# Reshaping an antibody interface with a ParE-like toxin domain

The starting design was an antibody Fv directed at a ParE-like toxin domain-containing protein from Candidatus Uhrbacteria. All structures and binding effects described here were computed, and none was measured.

Target sequence: MKIIIASSFDRDYQKLPQELQRVADKQIELLSADLAHPSLRLKKLGGHAHTWEIRISKGYRILIEFEGSTMILYRVGPHNITRRPV

Starting design: VH: EVQLVESGGGLVQPGGSLRLSCEASEIISEFYRMNWVRQAPGKGLEWVSIIWYETITYYADSVKGRFTISRDNSKNTMYLQMNSLRAEDTAVYYCARQKGVRILDFWGQGTLVTVSS VL: QSVLTQPPSVSAAPGQKVTISCSGSSSNIGSYSVSWYQQLPGTAPKLLIYDNNKRPSGIPDRFSGSKSGTSATLGITGLQTGDEADYYCGTKDSSINGVVFGGGTKLTVL

Modelled complex:
């Protein structure tokens, strides 16, 4: 499974406190190794055909879009980003 | 464990171009950010450029617009295309793997670039 | 010009202790963890300390790191002639996209 990092994700990521950047990095590594890992809590977002989320911590998420065998990481931040998928 | 080997350094005139390569001894996941760091003779370390996956790149102000970082994961190799070279670009250029936030955990041996007429 | 300030040199006799300081600001050391790199003469830099005070595998415990406020310190005890090297602190700065390095400190073991 190929991962692409969107520039919007990197802009969000750069604004995170360092401890959340570390947790995000850990979860991205898990995602690349095992999409089914239980700590990811992979969940499809309603209202979007290809939009999913994974948990990085209490109150923080990564938004993922699947295109074939590619995962596009396009947002990271507080839980409310799940209400506005791209 | 991971060995990084730089190549492509040499003597070039001001205004010239060089392409540096950094080959890893084993596959480095795109997850790891890769960096170029340079050191002018008798001087300290200066960060030059970073790449994360194939699409996220950043450059030091001193090289922006002149240098381009890229990677070819099929060849397990990172590149630094250096154009419009200046005397102040003379340095040993290191490639380095990044772990986490700004931790450079493996370094290559360096390749010397000399910009002189 | 580095935003991180290190003394240009320090020296001590074998068996003694030295500390090497790295002074920054709230935009770097005050907000982000610090790493230290050792560069032996004629060689590439090597990671010595990460996350302020952690040692990679193979680094002996006579090397230590700490951080307080906007300053970081590398401590070296039981000095050996093989410790003679340049030492660099490195961190993130909120205004800079790459690693910010200190100017380096040359350790001489007399």
């Amino acid at each position: 499974m190929k991962i692409i990092i969107a520039s919007s994700f990197d802009r969000d990521y750069q604004k995170l406190p360092q401890e959340l950047q570390r947790v995000a990095d850990k979860q991205i590594e898990l995602l690349s190794a095992d999409l089914a890992h239980p700590s990811l809590r992979l969940k499809k977002l309603g209202g979007h055909a290809h939009t999913w989320e994974i948990r990085i911590s209490k109150g923080y998420r990564i938004l993922i879009e699947f295109e074939g065998s590619t995962m596009i990481l396009y947002r990271v931040g507080p839980h409310n980003i799940t209400r506005r998928p791209v | 464990e991971v060995q990084l080997v730089e190549s492509g350094g040499g003597l070039v005139q001001p205004g010239g171009s060089l392409r540096l390569s950094c080959e890893a001894s084993e596959i480095i996941s795109e997850f790891y950010r890769m960096n170029w760091v340079r050191q002018a003779p008798g001087k300290g370390l200066e960060w030059v450029s970073i790449i994360w996956y194939e699409t996220i790149t950043y450059y030091a102000d001193s090289v922006k617009g002149r240098f381009t970082i890229s990677r070819d994961n099929s060849k397990n190799t990172m590149y630094l295309q250096m154009n419009s070279l200046r005397a102040e670009d003379t340095a040993v250029y290191y490639c380095a793997r990044q772990k986490g936030v700004r931790i450079l955990d493996f370094w290559g041996q360096g390749t010397l670039v000399t910009v002189s007429s | 010009q580095s935003v991180l300030t290190q003394p240009p040199s320090v020296s001590a006799a074998p068996g003694q202790k030295v500390t090497i300081s790295c002074s920054g600001s709230s935009s770097n050391i005050g907000s982000y963890s610090v790493s230290w790199y050792q560069q032996l003469p004629g060689t590439a830099p090597k990671l010595l300390i990460y996350d302020n005070n952690k040692r990679p595998s193979g680094i002996p415990d006579r090397f230590s790191g700490s951080k307080s406020g906007t300053s970081a310190t590398l401590g070296i005890t039981g000095l050996q002639t093989g410790d003679e090297a340049d030492y660099y602190c490195g961190t993130k700065d909120s205004s800079i996209n790459g690693v910010v390095f200190g100017g380096g400190t040359k350790l001489t073991v007399l």

The prefixes H: and L: mark the binder's heavy and light chains, each numbered sequentially, and unprefixed residues belong to the target.

The Fv sat across a helical face and a neighboring strand. In CDR-H2, H:Trp52, H:Tyr53 and H:Ile56 covered a hydrophobic patch of Ile3, Ile5, Phe9 and Ile28, while H:Thr55 hydrogen-bonded to the Ile5 backbone and H:Tyr58 to Asp10. In CDR-H1, H:Phe31 lay against Asp25, Ile28 and Glu29, and H:Arg33 engaged Tyr13 and Asp25. H:Val101 of CDR-H3 rested on Gln21, and the light chain met Gln14, Gln18 and Arg22.

## Trial 1: H:I56V and H:R102T

Together, H:I56V and H:R102T likely favored complex formation. The smaller valine kept the isoleucine's packing against Ile5 and Asp10. In CDR-H3, H:Arg102 had only grazed Gln14, and threonine grazed Gln18 instead, while neighboring H:Val101 gained contact with Tyr13. Removing a long, little-used side chain may have let the loop settle, though neither change was tested alone. Both were carried into the current lead.

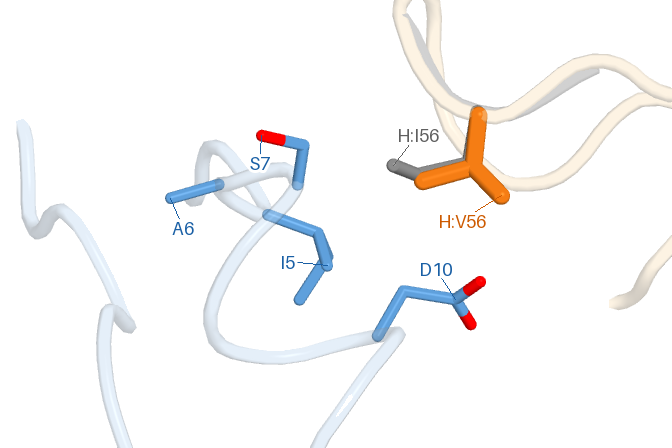
H:I56V near Ile5, Ala6, Ser7 and Asp10, with the old side chain gray, the new one orange and target residues blue. Dashes in these pictures mark polar contacts in a single prediction; the discussion ignores those that don't recur across predictions.

## Trial 2: H:F31L, H:E54L and H:G100R

Carrying H:F31L, H:E54L and H:G100R, the binder was predicted to bind far worse than the current lead. It could not be placed reliably, so only the old contacts offered clues. The changes removed the H:Phe31 ring from the helix, took away H:Glu54's salt bridge with Lys2, and put a bulky arginine where glycine had skirted Asp25. Any of these could have been responsible.

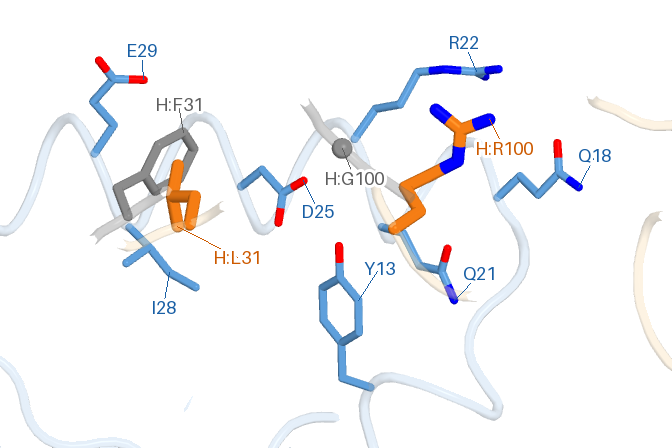
H:F31L and H:G100R with target residues including Asp25, Ile28 and Glu29.

## Trial 3: H:T102S and L:D51V

The modelled interface after H:T102S and L:D51V was plausibly much less stable. No dependable pose emerged. H:Thr102 had been marginal to the interface, whereas L:Asp51 in CDR-L2 had formed a salt bridge with Arg22. Valine cannot balance that charge, making it the likelier culprit.

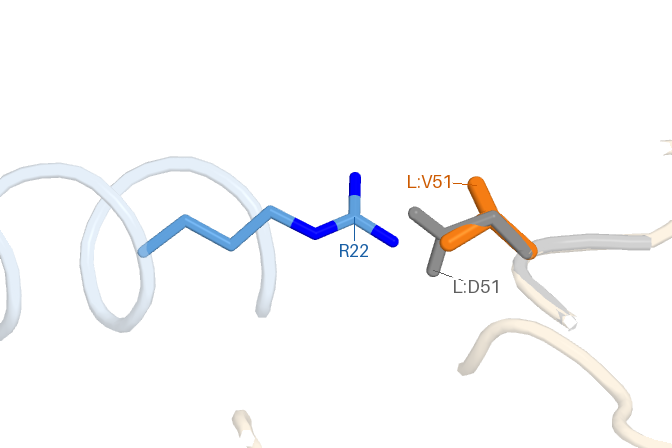
L:D51V beside Arg22, with the variant laid onto the earlier design's pose.

## Trial 4: H:R33E, H:Y53D and L:D51M

The H:R33E, H:Y53D and L:D51M changes severely compromised predicted affinity. The binder's position was left uncertain, but each had a chemical drawback. Glutamate reversed the charge facing Asp25, aspartate replaced a ring that had covered hydrophobic Ile3 and Ile5, and methionine offered Arg22 no countercharge.

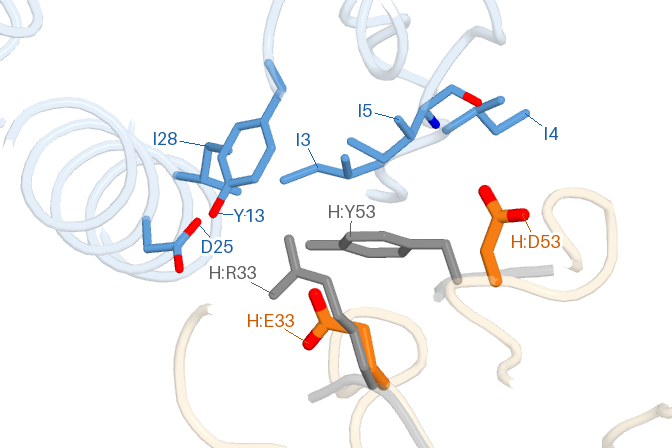
H:R33E and H:Y53D near Ile3, Ile5, Tyr13 and Asp25, overlaid on the earlier design's pose.

## Trial 5: H:T102R and L:K92R

H:T102R with L:K92R likely disfavored complex formation. In CDR-L3, L:Arg92 hydrogen-bonded to Gln14, which lysine had only brushed in the current lead. However, the restored H:Arg102 found no lasting partner, H:Val101 left Tyr13, and L:Ser33 lost its hydrogen bond to Arg22. The new bond apparently did not repay those losses.

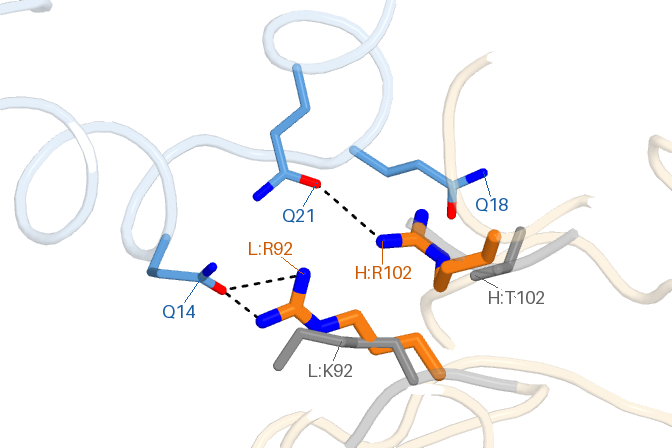
L:K92R and H:T102R with Gln14, Gln18 and Gln21.

## Trial 6: H:V101I, H:I103E and L:S31K

With H:V101I, H:I103E and L:S31K, the binder was expected to bind far better than the current lead. H:Ile101 packed against Gln18 and Gln21, where valine had met Tyr13 and Gln18. In CDR-L1, L:Lys31 lightly touched Gln14 and Leu16 as well as serine's neighbor, Gln18. H:103 made no sustained target contact before or after.

Elsewhere, H:Tyr53 reached Ile28 and L:Asn97 reached Gln14, while H:Arg33 stopped packing on Tyr13 and H:Trp52 on Ile5. A snugger fit along the glutamines is one possible explanation, but no single change could be credited. All three joined the current lead.

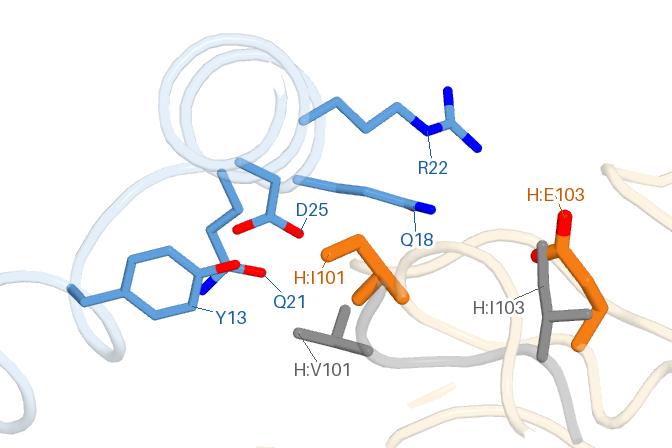
H:V101I and H:I103E with Tyr13, Gln18, Gln21, Arg22 and Asp25.

## Trial 7: L:N97K

After L:N97K, the predicted interface was less stable. Both asparagine and lysine packed against Gln14 from CDR-L3, so the contacts did not explain the decline. A compact, neutral side chain may simply have suited the spot better.

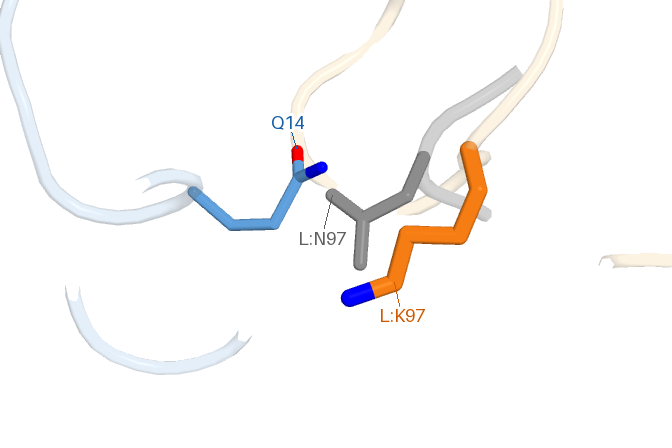
L:N97K beside Gln14.

## Trial 8: H:Y58F, L:K31A and L:Y32W

Combining H:Y58F, L:K31A and L:Y32W sharply reduced computed affinity. The binder shifted on the target. H:Phe58 gave up tyrosine's hold on Asp10 and only grazed Ile3, L:Ala31 lost the lysine's light contacts, and L:Trp32 lay against Ser7, whereas tyrosine had met Gln18. H:Thr55 also lost its bond to the Ile5 backbone. The shift made individual effects hard to separate.

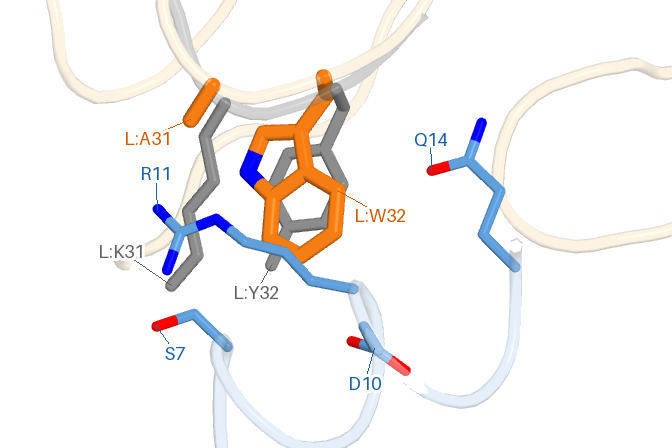
L:Y32W and L:K31A with Ser7, Asp10, Arg11 and Gln14, the old binder laid onto the new pose.

## Trial 9: H:F31M, L:S33N and L:K92F

The set of H:F31M, L:S33N and L:K92F likely hindered complex formation. H:Met31 kept Glu29 but lost Asp25. L:Asn33 retained the backbone hydrogen bond to Gln18 but not serine's side-chain bonds to Gln18 and Arg22, and L:Phe92 merely packed against Gln14, where lysine had hydrogen-bonded.

H:Arg33 also abandoned Tyr13 and Asp25 for a salt bridge with Asp10, and H:Trp52 moved from Ile28 toward Ile5 and Asp10. The new contacts seemed a poor exchange for the earlier polar network.

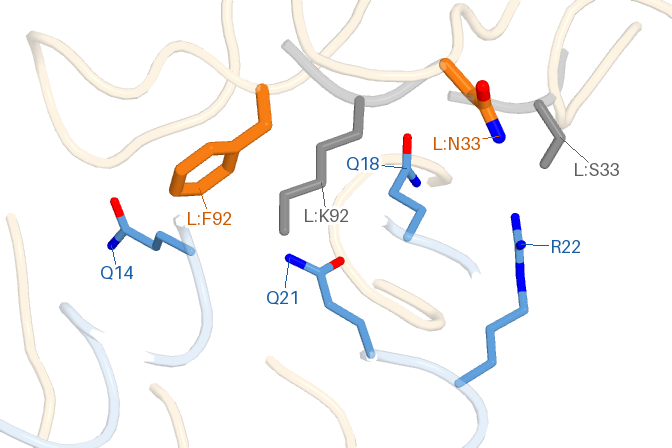
L:S33N and L:K92F with Gln14, Gln18, Gln21 and Arg22.

## Trial 10: H:Y53R, H:Y58G and L:Y32L

Bearing H:Y53R, H:Y58G and L:Y32L, the binder was predicted to bind much more weakly than the current lead. No trustworthy placement was found. The tyrosines had covered the isoleucine patch, bonded to Asp10 and rested on Gln18, respectively. Arginine brought charge to a hydrophobic surface, glycine left no side chain, and leucine lacked the flat ring, so several losses may have compounded.

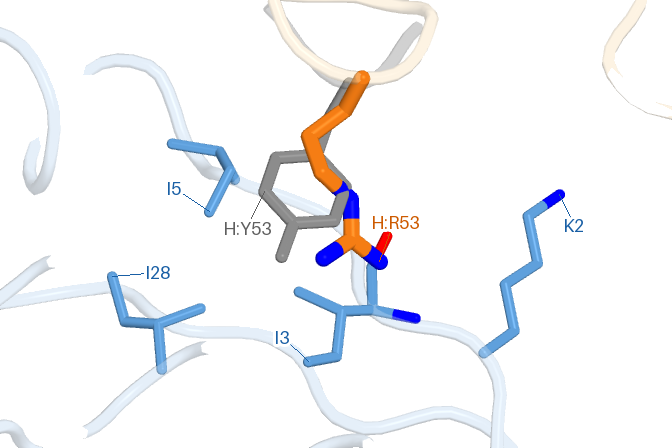
H:Y53R near Lys2, Ile3, Ile5 and Ile28, superimposed on the earlier design's pose.

## Trial 11: H:Y58F

The modelled interface with H:Y58F alone was much less stable. Phenylalanine still packed against Asp10 but, lacking the hydroxyl, could not hydrogen-bond to it. L:Asn97 also lost contact with Gln14. So large an effect from one oxygen suggested that the bond to Asp10 was an anchor, and that its loss had contributed in trials 8 and 10.

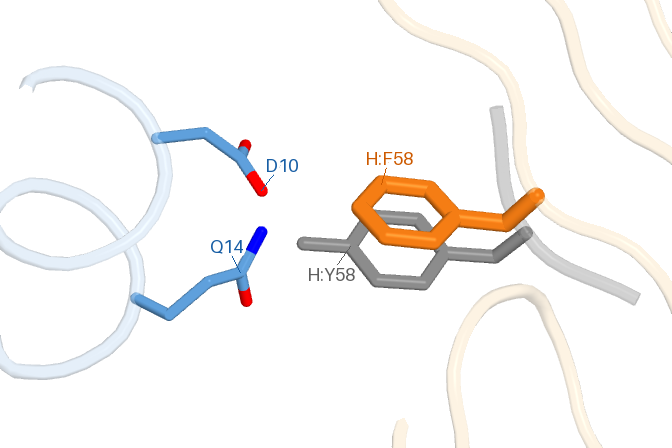
H:Y58F with Asp10 and Gln14.

## Trial 12: L:D51Y

The L:D51Y change greatly compromised predicted affinity. Tyrosine lay against Arg22 in place of the salt bridge. L:Ser33 lost its bond to the same arginine, and H:Val56 and H:Tyr58 stopped packing on Asp10. Like the valine and methionine variants, this pointed to a need for negative charge here, this time without other changes to cloud the inference.

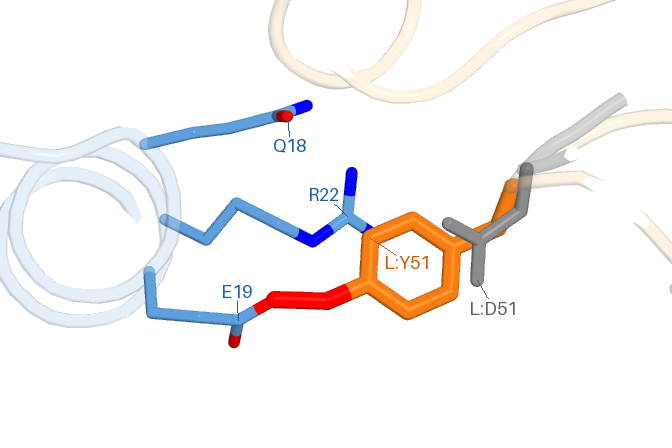
L:D51Y with Gln18, Glu19 and Arg22.

## Trial 13: L:I96T

L:I96T likely favored complex formation. Neither isoleucine nor threonine made steady contact with the target, but nearby L:Lys92 gained a hydrogen bond to Gln21. The effect was presumably indirect, perhaps a small adjustment of CDR-L3 around the smaller, more polar residue. The change was carried into the current lead.

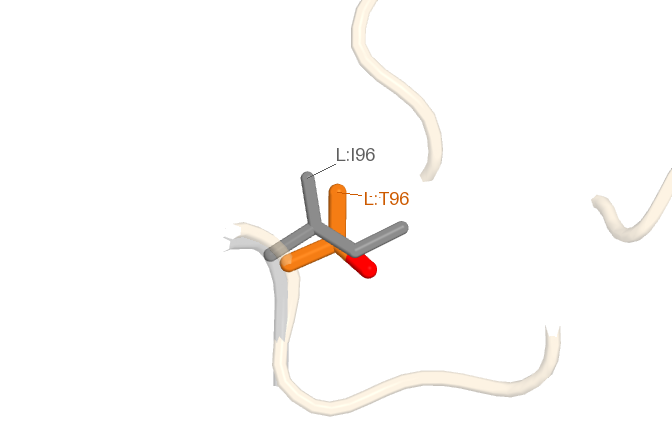
L:I96T, with no target residue close enough to be drawn.

## Trial 14: H:R33H and L:K31L

Carrying H:R33H and L:K31L, the binder was expected to bind far worse than the current lead. Its pose could not be established. Histidine, shorter and mostly uncharged, was a poor candidate to reproduce arginine's hydrogen bond to Tyr13 and salt bridge with Asp25. L:Lys31 had made only glancing contacts, but its replacement may also have mattered.

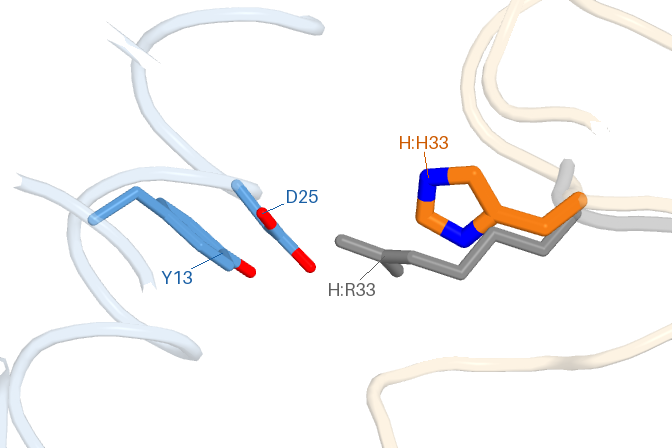
H:R33H near Tyr13 and Asp25, with the variant placed on the earlier design's pose.

## Trial 15: H:I101K

After H:I101K, the interface was predicted to be far less stable. No reliable pose remained. Isoleucine had packed against Gln18 and Gln21, as valine had packed on this helical face earlier. The site appeared to suit a compact, branched hydrophobe, whereas a flexible lysine may have been costly to bury.

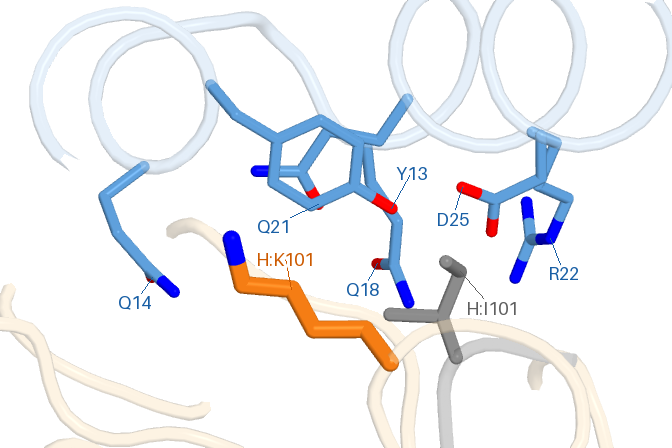
H:I101K amid Tyr13, Gln14, Gln18, Gln21, Arg22 and Asp25.

## Trial 16: L:K31Q and L:N97T

The L:K31Q and L:N97T changes cut computed affinity substantially. L:Gln31 brushed only Gln18, losing Gln14 and Leu16, while L:Thr97 packed on Gln14 as asparagine had. H:Val56 lost Asp10, and L:Lys92 lost its bond to Gln21. These modest differences did not fully explain so large a drop.

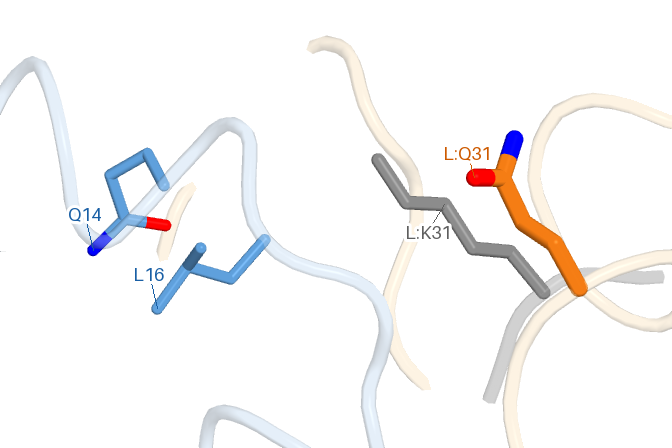
L:K31Q near Gln14 and Leu16.

## The resulting design

The best design came from trial 13 and carried H:I56V, H:V101I, H:R102T, H:I103E, L:S31K and L:I96T. It had a confidently modelled interface and was predicted to bind far better than the starting design.

Final design: VH: EVQLVESGGGLVQPGGSLRLSCEASEIISEFYRMNWVRQAPGKGLEWVSIIWYETVTYYADSVKGRFTISRDNSKNTMYLQMNSLRAEDTAVYYCARQKGITELDFWGQGTLVTVSS VL: QSVLTQPPSVSAAPGQKVTISCSGSSSNIGKYSVSWYQQLPGTAPKLLIYDNNKRPSGIPDRFSGSKSGTSATLGITGLQTGDEADYYCGTKDSSTNGVVFGGGTKLTVL

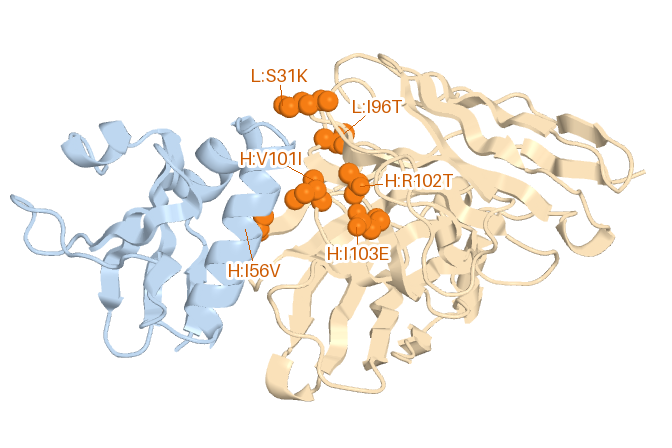
The whole final complex, with the target pale blue, the binder pale orange and side chains that differ from the start as orange spheres.

## What this target wants from a binder

The predictions favor a hydroxyl-bearing tyrosine at H:58 for Asp10, an acidic residue at L:51 for Arg22, and a branched hydrophobe at H:101 against Gln18 and Gln21. Single changes supported each of these, along with asparagine over lysine at L:97 and threonine over isoleucine at L:96.

Evidence from combined changes and retained contacts also favors arginine at H:33 for Tyr13 and Asp25, aromatic rings at H:31, H:52 and H:53 on and around the hydrophobic patch, and valine at H:56. Glutamate at H:54 pairs with Lys2, and threonine at H:55 bonds to the strand backbone. Along the glutamines, the preferred set is lysine at L:31 and L:92, tyrosine at L:32 and serine at L:33.

The predictions argue against trading hydrogen bonds or salt bridges for packing alone, and against putting charge at H:53 or H:101. Every predicted gain came while the polar anchors on Asp10, Arg22 and Asp25 were kept and the residues around them were adjusted.